Interviewer: What is the target, and where is the site?

Designer: It is a bacterial acyl-CoA thioesterase, and a nanobody is modelled against a mostly helical patch on it. All structures and outcomes here come from computation, not measurement.

Interviewer: The target sequence is: MSTPHTTDFTVSETWLDSFGHVNNARYLEIFEQARWNWLVAGGIDSGLIRSTGIGPVILELTLRFRKELLPRQQFRIHSWCESYRKKILIIQQELRLLDAQGASDELAAEIRLTAGLMDLAERKLIDPPPEWQAGMGVEWEA

The starting nanobody is: QVQLQESGGGLVQAGGSLRLSCAASGSTDNIVFYGWYRQAPGKQREFVAISIARNTAYAGSVKGRFTISRDNAKNTVYLQMNSLEPEDTAVYYCNVYANGRKYWGQGTQVTVSA

Predicted starting complex, target first:
């Protein structure tokens, strides 16, 4: 289990649907942005993906909604790798509202992803190269 | 665009220590990570250690004995190798990812005698 990476957000009014709720697809985009911030902070950028032809793929995900997001609320997404065994990476992310002191508080949404690294030319899952293991801060179990 | 020069290899008795260095020159402003790999005779090149962002990682066979470090001012990566054993005998290569590409050094021989 890796140390969680965090990204802070503020709920934008542009995220709301006609009923005043954050669009469900927007949640997926926000969680994805947090994952990219996590990878980039660990040294995994699009240049590495292009030059190596190795990229992350999501095999399945479960998104759970727990509390409504209100406009201008501040929240923090915590992202971490739960396990990386053989070719299968389990990622967890939690969206937590921030309290008045800016600390992470109530869980508003969470996502669990089953993912892997793919050789994009051969279209097959591979064992994680060392830069991915180190960049994500994960111990790989071969 | 990036040139790598390894040094510090040699012959050492089991239980001893060596420190490898790899100096990067050329277009070094965009180095993302440094790594060490090794290749024993008749075997495939294998991962040893990597330093990327604020993280490091090691092959299981060298954890606790080897330490990677770097001096960003000198664009140099080091591999401190302690408690060396004959099975550590190999040519050690540094590699660097910079400017969207990986670069490899020419290697330095490490020989650990029984």
């Amino acid at each position: 289990m890796s140390t969680p990476h965090t990204t802070d957000f503020t709920v934008s009014e542009t995220w709301l649907d006609s009923f005043g709720h954050v669009n469900n697809a927007r949640y997926l985009e926000i969680f994805e942005q947090a994952r990219w911030n996590w990878l980039v902070a660990g040294g995994i950028d699009s240049g590495l993906i292009r030059s190596t032809g190795i990229g992350p793929v999501i095999l399945e995900l479960t998104l759970r909604f727990r509390k409504e997001l209100l406009p201008r609320q501040q929240f923090r997404i915590h992202s971490w790798c739960e396990s990386y065994r053989k070719k299968i990476l389990i990622i967890q992310q939690e969206l937590r509202l921030l309290d008045a002191q800016g600390a992470s508080d109530e869980l508003a949404a969470e996502i669990r992803l089953t993912a892997g690294l793919m050789d994009l030319a051969e279209r097959k899952l591979i064992d994680p190269p060392p830069e991915w293991q180190a960049g994500m801060g994960v111990e790989w179990e071969a | 665009q990036v040139q790598l020069q390894e040094s510090g290899g040699g012959l050492v008795q089991a239980g001893g220590s060596l420190r490898l260095s790899c100096a990067a020159s050329g277009s070094t402003d965009n180095i993302v990570f440094y790594g060490w790999y090794r290749q024993a005779p008749g075997k495939q090149r294998e991962f040893v250690a990597i330093s990327i962002a604020r993280n490091t990682a090691y092959a299981g066979s060298v954890k606790g004995r080897f330490t990677i470090s770097r001096d960003n001012a000198k664009n140099t990566v080091y591999l401190q190798m302690n408690s060396l054993e004959p099975e550590d005998t190999a040519v050690y290569y540094c590699n660097v990812y910079a400017n969207g590409r990986k670069y490899w050094g020419q290697g330095t021989q490490v020989t650990v005698s029984a």

With each chain numbered sequentially, rather than by an antibody scheme, what touches what?

Designer: The nanobody's binding loops, CDR1 to CDR3, and its framework Phe47 meet two target stretches, Ala41 to Thr52 and Pro130 to Gly135. Mutations are always in the nanobody, and their contact partners are in the target.

Interviewer: The first trial is Tyr97Gly/Lys102Tyr, in CDR3. Tyr97 rests on Leu48 and hydrogen-bonds to its backbone, while Lys102 forms a salt bridge with Glu131. What happens?

Designer: The variant is predicted to bind worse, so the start remains the running best. No reliable pose emerges, and either loss could be responsible.

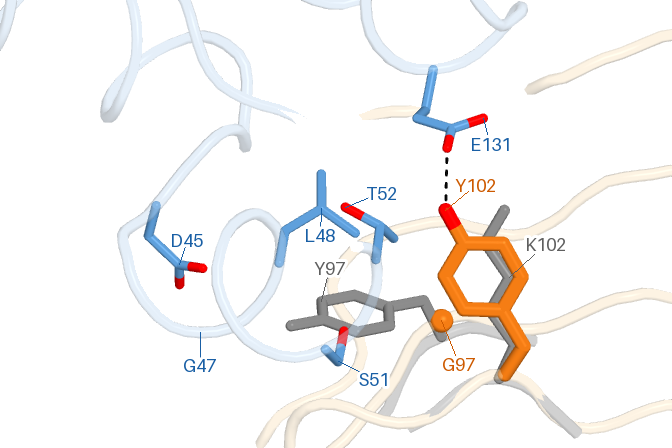
Tyr97Gly/Lys102Tyr near Leu48 and Glu131, with old side chains gray, new ones orange and target residues blue. Only one of the repeated predictions is pictured each time, with dashes for its possible hydrogen bonds; some don't hold up in repeat predictions, and the text doesn't count them.

Interviewer: What about Ile52Asp/Asn55Thr, in CDR2? Ile52 covers Gly42, Gly43, Ala134 and Gly135, and Asn55 hydrogen-bonds to Ala134's backbone.

Designer: This is expected to reduce affinity sharply. The pose is uncertain, but burying a charge against glycines and alanine is probably costly.

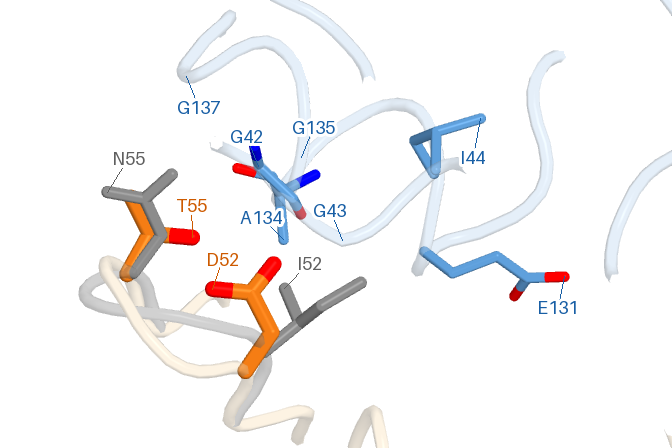
Ile52Asp/Asn55Thr overlaid on the earlier pose, near target Gly43 and Ala134.

Interviewer: And Ile50Phe/Asn55Phe? Asn55 changes again, along with CDR2's Ile50, which lies against Pro130 and Glu131.

Designer: The pair is predicted to impair binding severely, with no dependable placement. Two rings may crowd the interface.

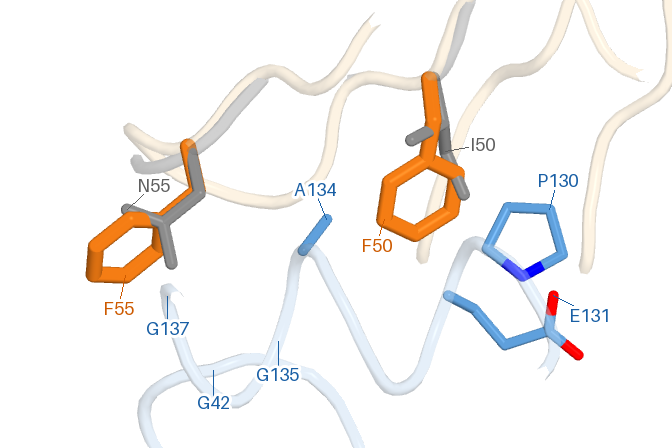
Ile50Phe/Asn55Phe overlaid on the earlier pose, near target Pro130 and Ala134.

Interviewer: How does Ile50Ala/Asn55Met fare at those same contacts?

Designer: It is predicted to bind far worse, again without a clear pose. Alanine may leave a gap, and methionine lacks asparagine's hydrogen-bonding amide.

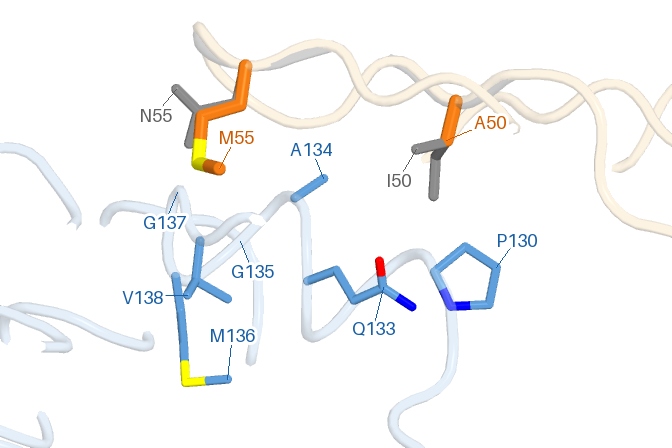
Ile50Ala/Asn55Met overlaid on the earlier pose, near target Pro130 and Ala134.

Interviewer: What of Phe33Ile/Tyr97Trp? Phe33, in CDR1, touches Glu131, and Tyr97 meets Leu48.

Designer: Together they are predicted to diminish binding greatly. The contacts are unresolved, so the lost ring at 33 and the larger one at 97 are both suspects.

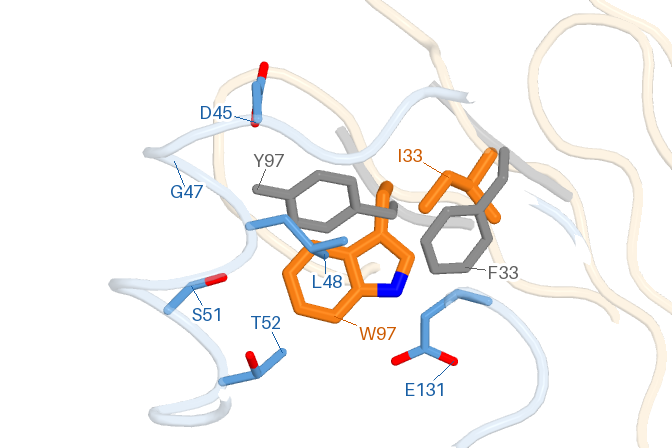
Phe33Ile/Tyr97Trp near target Leu48 and Glu131.

Interviewer: And Arg54Gly, at a CDR2 residue with no lasting target contact?

Designer: Predicted binding is about unchanged. Glycine makes no steady contact either, which suggests a dispensable side chain. The start remains the running best.

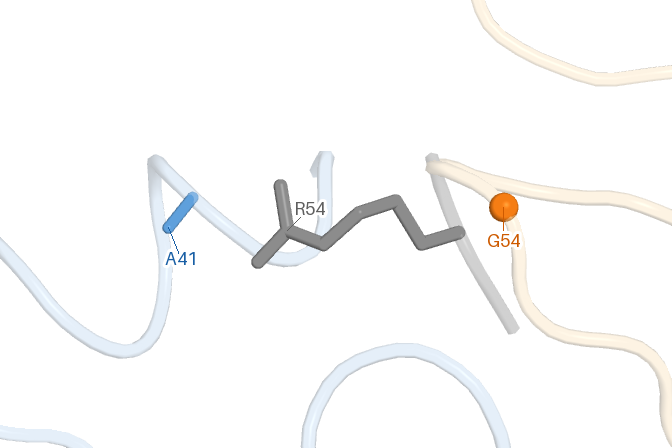
Arg54Gly near target Ala41.

Interviewer: What about Arg54Gly/Tyr97Phe/Gly100Leu? Arg54 has no steady partner, Tyr97 bonds to Leu48, and CDR3's Gly100 grazes Gly47 and Ser51.

Designer: This is predicted to improve binding, and all three mutations enter the running best. Gly54 stays free, Phe97 rests on Leu48 without the hydrogen bond, and Leu100 covers Gly47. Lys102 loses its salt bridge. Added nonpolar contact may outweigh the polar losses, though no single mutation can be credited.

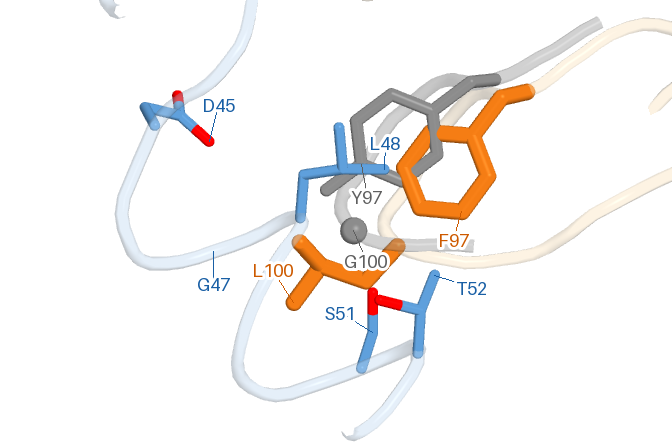
Tyr97Phe/Gly100Leu near target Gly47, Leu48 and Ser51.

Interviewer: What does Phe97Trp do to that Leu48 contact?

Designer: It is expected to reduce affinity greatly, leaving no trustworthy pose. Tryptophan's double ring is probably too large here.

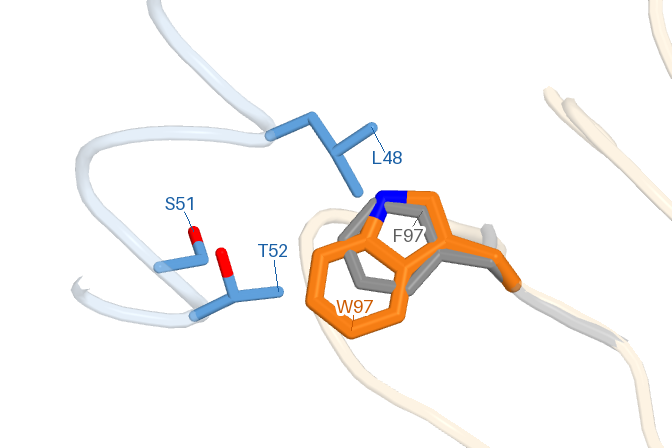
Phe97Trp near target Leu48, Ser51 and Thr52.

Interviewer: And Ala57Leu, where CDR2's alanine touches Ala134?

Designer: That is predicted to boost binding and joins the running best. Leu57 reaches Pro130 and Gln133, although Asn55 no longer nestles against Ala134. The longer side chain plausibly buries more surface.

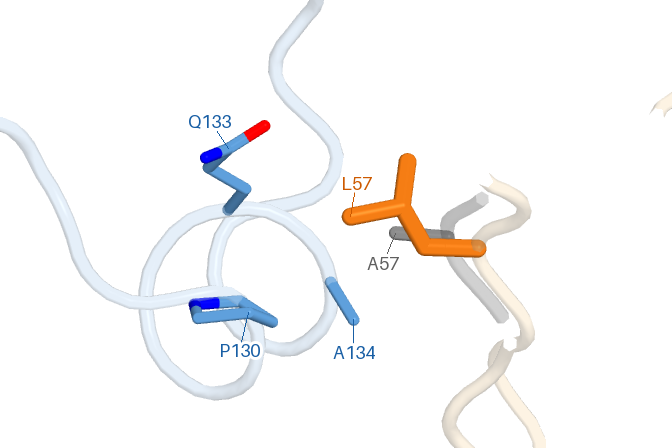
Ala57Leu near target Pro130, Gln133 and Ala134.

Interviewer: How about Ile50Leu/Phe97Pro, changing the contacts with Pro130, Glu131 and Leu48?

Designer: The variant is predicted to bind much worse and cannot be placed reliably. Proline may distort CDR3, while leucine's different branching may fit poorly.

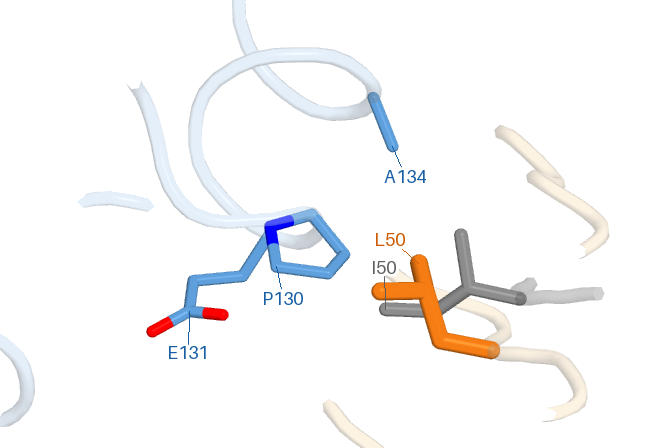
Ile50Leu near target Pro130 and Glu131.

Interviewer: Ile50Met/Phe97Leu/Lys102Ser alters those same contacts, plus a lysine now just brushing Glu131. What follows?

Designer: It is predicted to impair binding heavily. No pose is convincing, but hydrophobicity at 50 and 97 may be insufficient without matching shape.

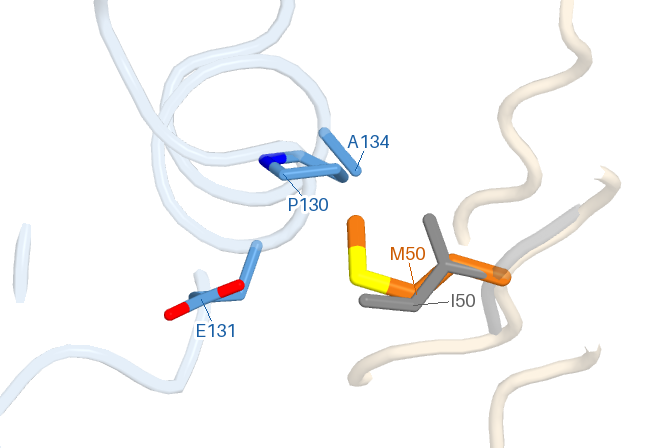
Ile50Met overlaid on the earlier pose, near target Pro130 and Glu131.

Interviewer: And Ile52Val? Ile52 currently lies over Gly42, Gly43 and Ala134.

Designer: It is expected to reduce affinity steeply. Val52 touches Glu131 and Ala134 but neither glycine. One carbon shorter, it apparently cannot bridge the two target stretches.

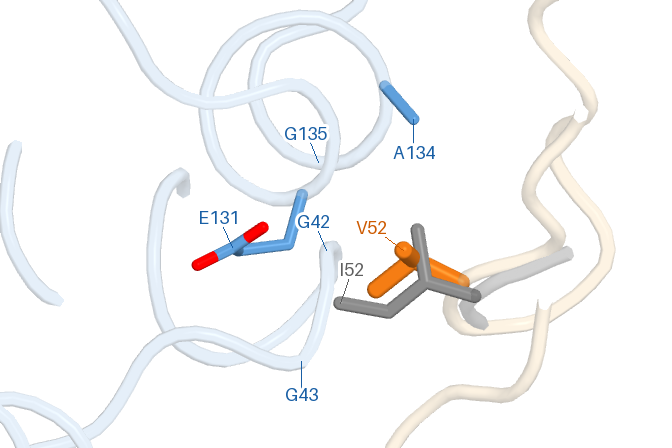
Ile52Val near target Gly42, Gly43, Glu131 and Ala134.

Interviewer: What of Ile50Tyr/Phe97Tyr, with Ile50 on Pro130 and Glu131, and Phe97 on Leu48?

Designer: It is predicted to bind far worse, with no settled pose. The starting design accommodates Tyr97, so bulk at 50 is the likelier cause.

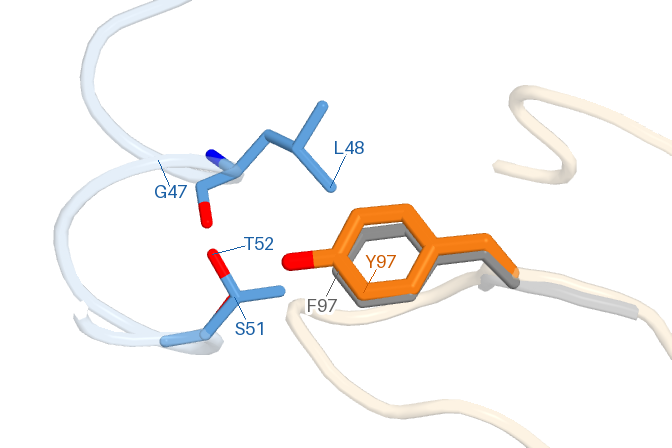
Phe97Tyr overlaid on the earlier pose, near target Leu48 and Thr52.

Interviewer: And Leu57Trp, at the contact with Pro130 and Gln133?

Designer: This is predicted to diminish binding greatly. Trp57 hydrogen-bonds to Gln133 and touches Ala134, Gly137, Val138 and Glu139. Those gains don't explain the result, though leaving Pro130 may matter.

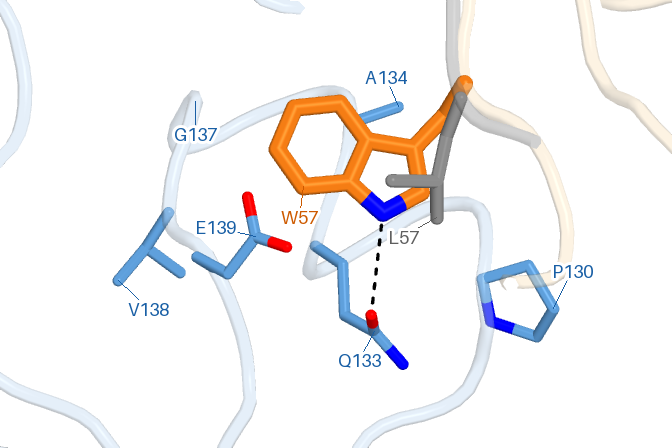
Leu57Trp near target Pro130, Gln133 and Val138.

Interviewer: How does Ile50Leu/Leu57Phe fare, replacing two residues that touch Pro130?

Designer: The pair is predicted to bind much worse. Its placement is unclear, but either mutation might spoil the fit around that proline.

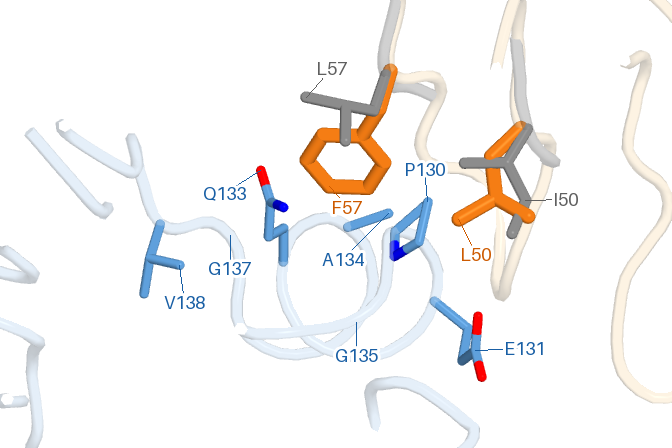
Ile50Leu/Leu57Phe overlaid on the earlier pose, near target Pro130 and Gln133.

Interviewer: What about Phe97Asn/Leu100Ile, at the contacts with Leu48 and Gly47?

Designer: They are predicted to impair binding severely, with no credible pose. Small, polar asparagine probably partners Leu48 poorly, and isoleucine may contribute too.

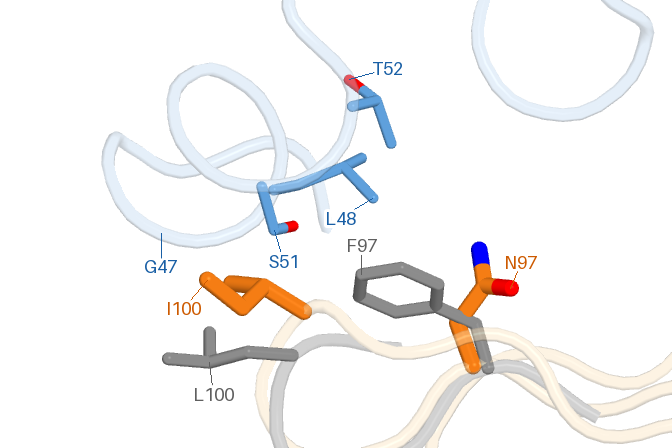
Phe97Asn/Leu100Ile overlaid on the earlier pose, near target Gly47 and Leu48.

Interviewer: And Phe33Tyr/Asn55Gly? Phe33 leans on Glu131, and Asn55 still bonds to Ala134's backbone.

Designer: This is expected to enhance affinity and becomes the running best. Tyr33 keeps the Glu131 contact. Backbone-to-backbone hydrogen bonds now join Gly55 to Ala134 and Gly54 to Gly42, while Ile52 leaves Gly42. Glycine's flexibility may let CDR2 settle closer, but neither mutation is tested alone.

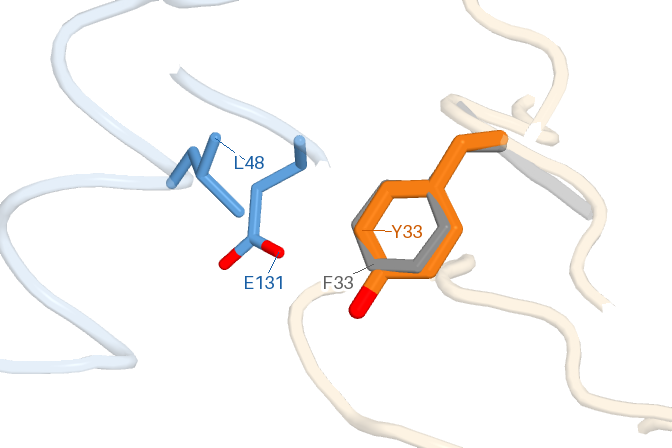
Phe33Tyr near target Leu48 and Glu131.

Interviewer: What of Tyr33Ile/Ile50Phe/Ile52Leu? Tyr33 meets Glu131, Ile50 meets Pro130 and Glu131, and Ile52 spans Gly43 and Ala134.

Designer: The variant is predicted to bind far worse and lacks a reliable pose. Reshaping three central contacts probably disrupts the fit.

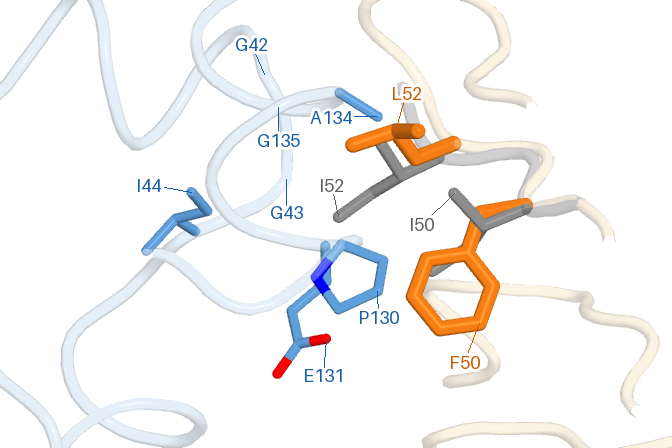
Ile50Phe/Ile52Leu overlaid on the earlier pose, near target Gly43, Pro130 and Ala134.

Interviewer: Which design is best overall?

Designer: The one carrying Phe33Tyr/Arg54Gly/Asn55Gly/Ala57Leu/Tyr97Phe/Gly100Leu. It is predicted to bind far better than the start, with a confidently modelled interface. Its sequence is: QVQLQESGGGLVQAGGSLRLSCAASGSTDNIVYYGWYRQAPGKQREFVAISIAGGTLYAGSVKGRFTISRDNAKNTVYLQMNSLEPEDTAVYYCNVFANLRKYWGQGTQVTVSA

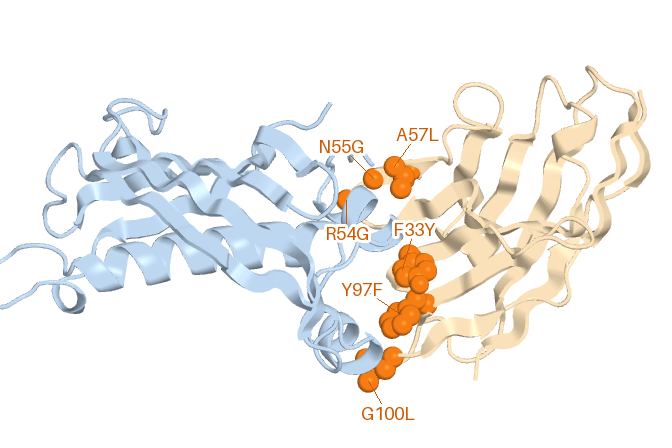
The final complex, with the target pale blue, the nanobody pale orange and side chains that differ from the start as orange spheres.

Interviewer: So what does this target want from a binder?

Designer: The predictions favor closely sized, largely nonpolar side chains. Phe47, Ile50 and Leu57 gather around the target's Pro130, an aromatic ring at 33 meets its Glu131, and Ile52 bridges its Gly43 and Ala134. In CDR3, Phe97 covers the target's Leu48 and Thr52, and Leu100 its Gly47. Glycines at 54 and 55 supply backbone hydrogen bonds, whereas the starting salt bridge appears dispensable.

The predictions disfavor tryptophan at 57 or 97 and shortening Ile52. Every variant that replaces Ile50 or removes the ring at 33 or 97 is also predicted to bind worse, although those mutations always come with others.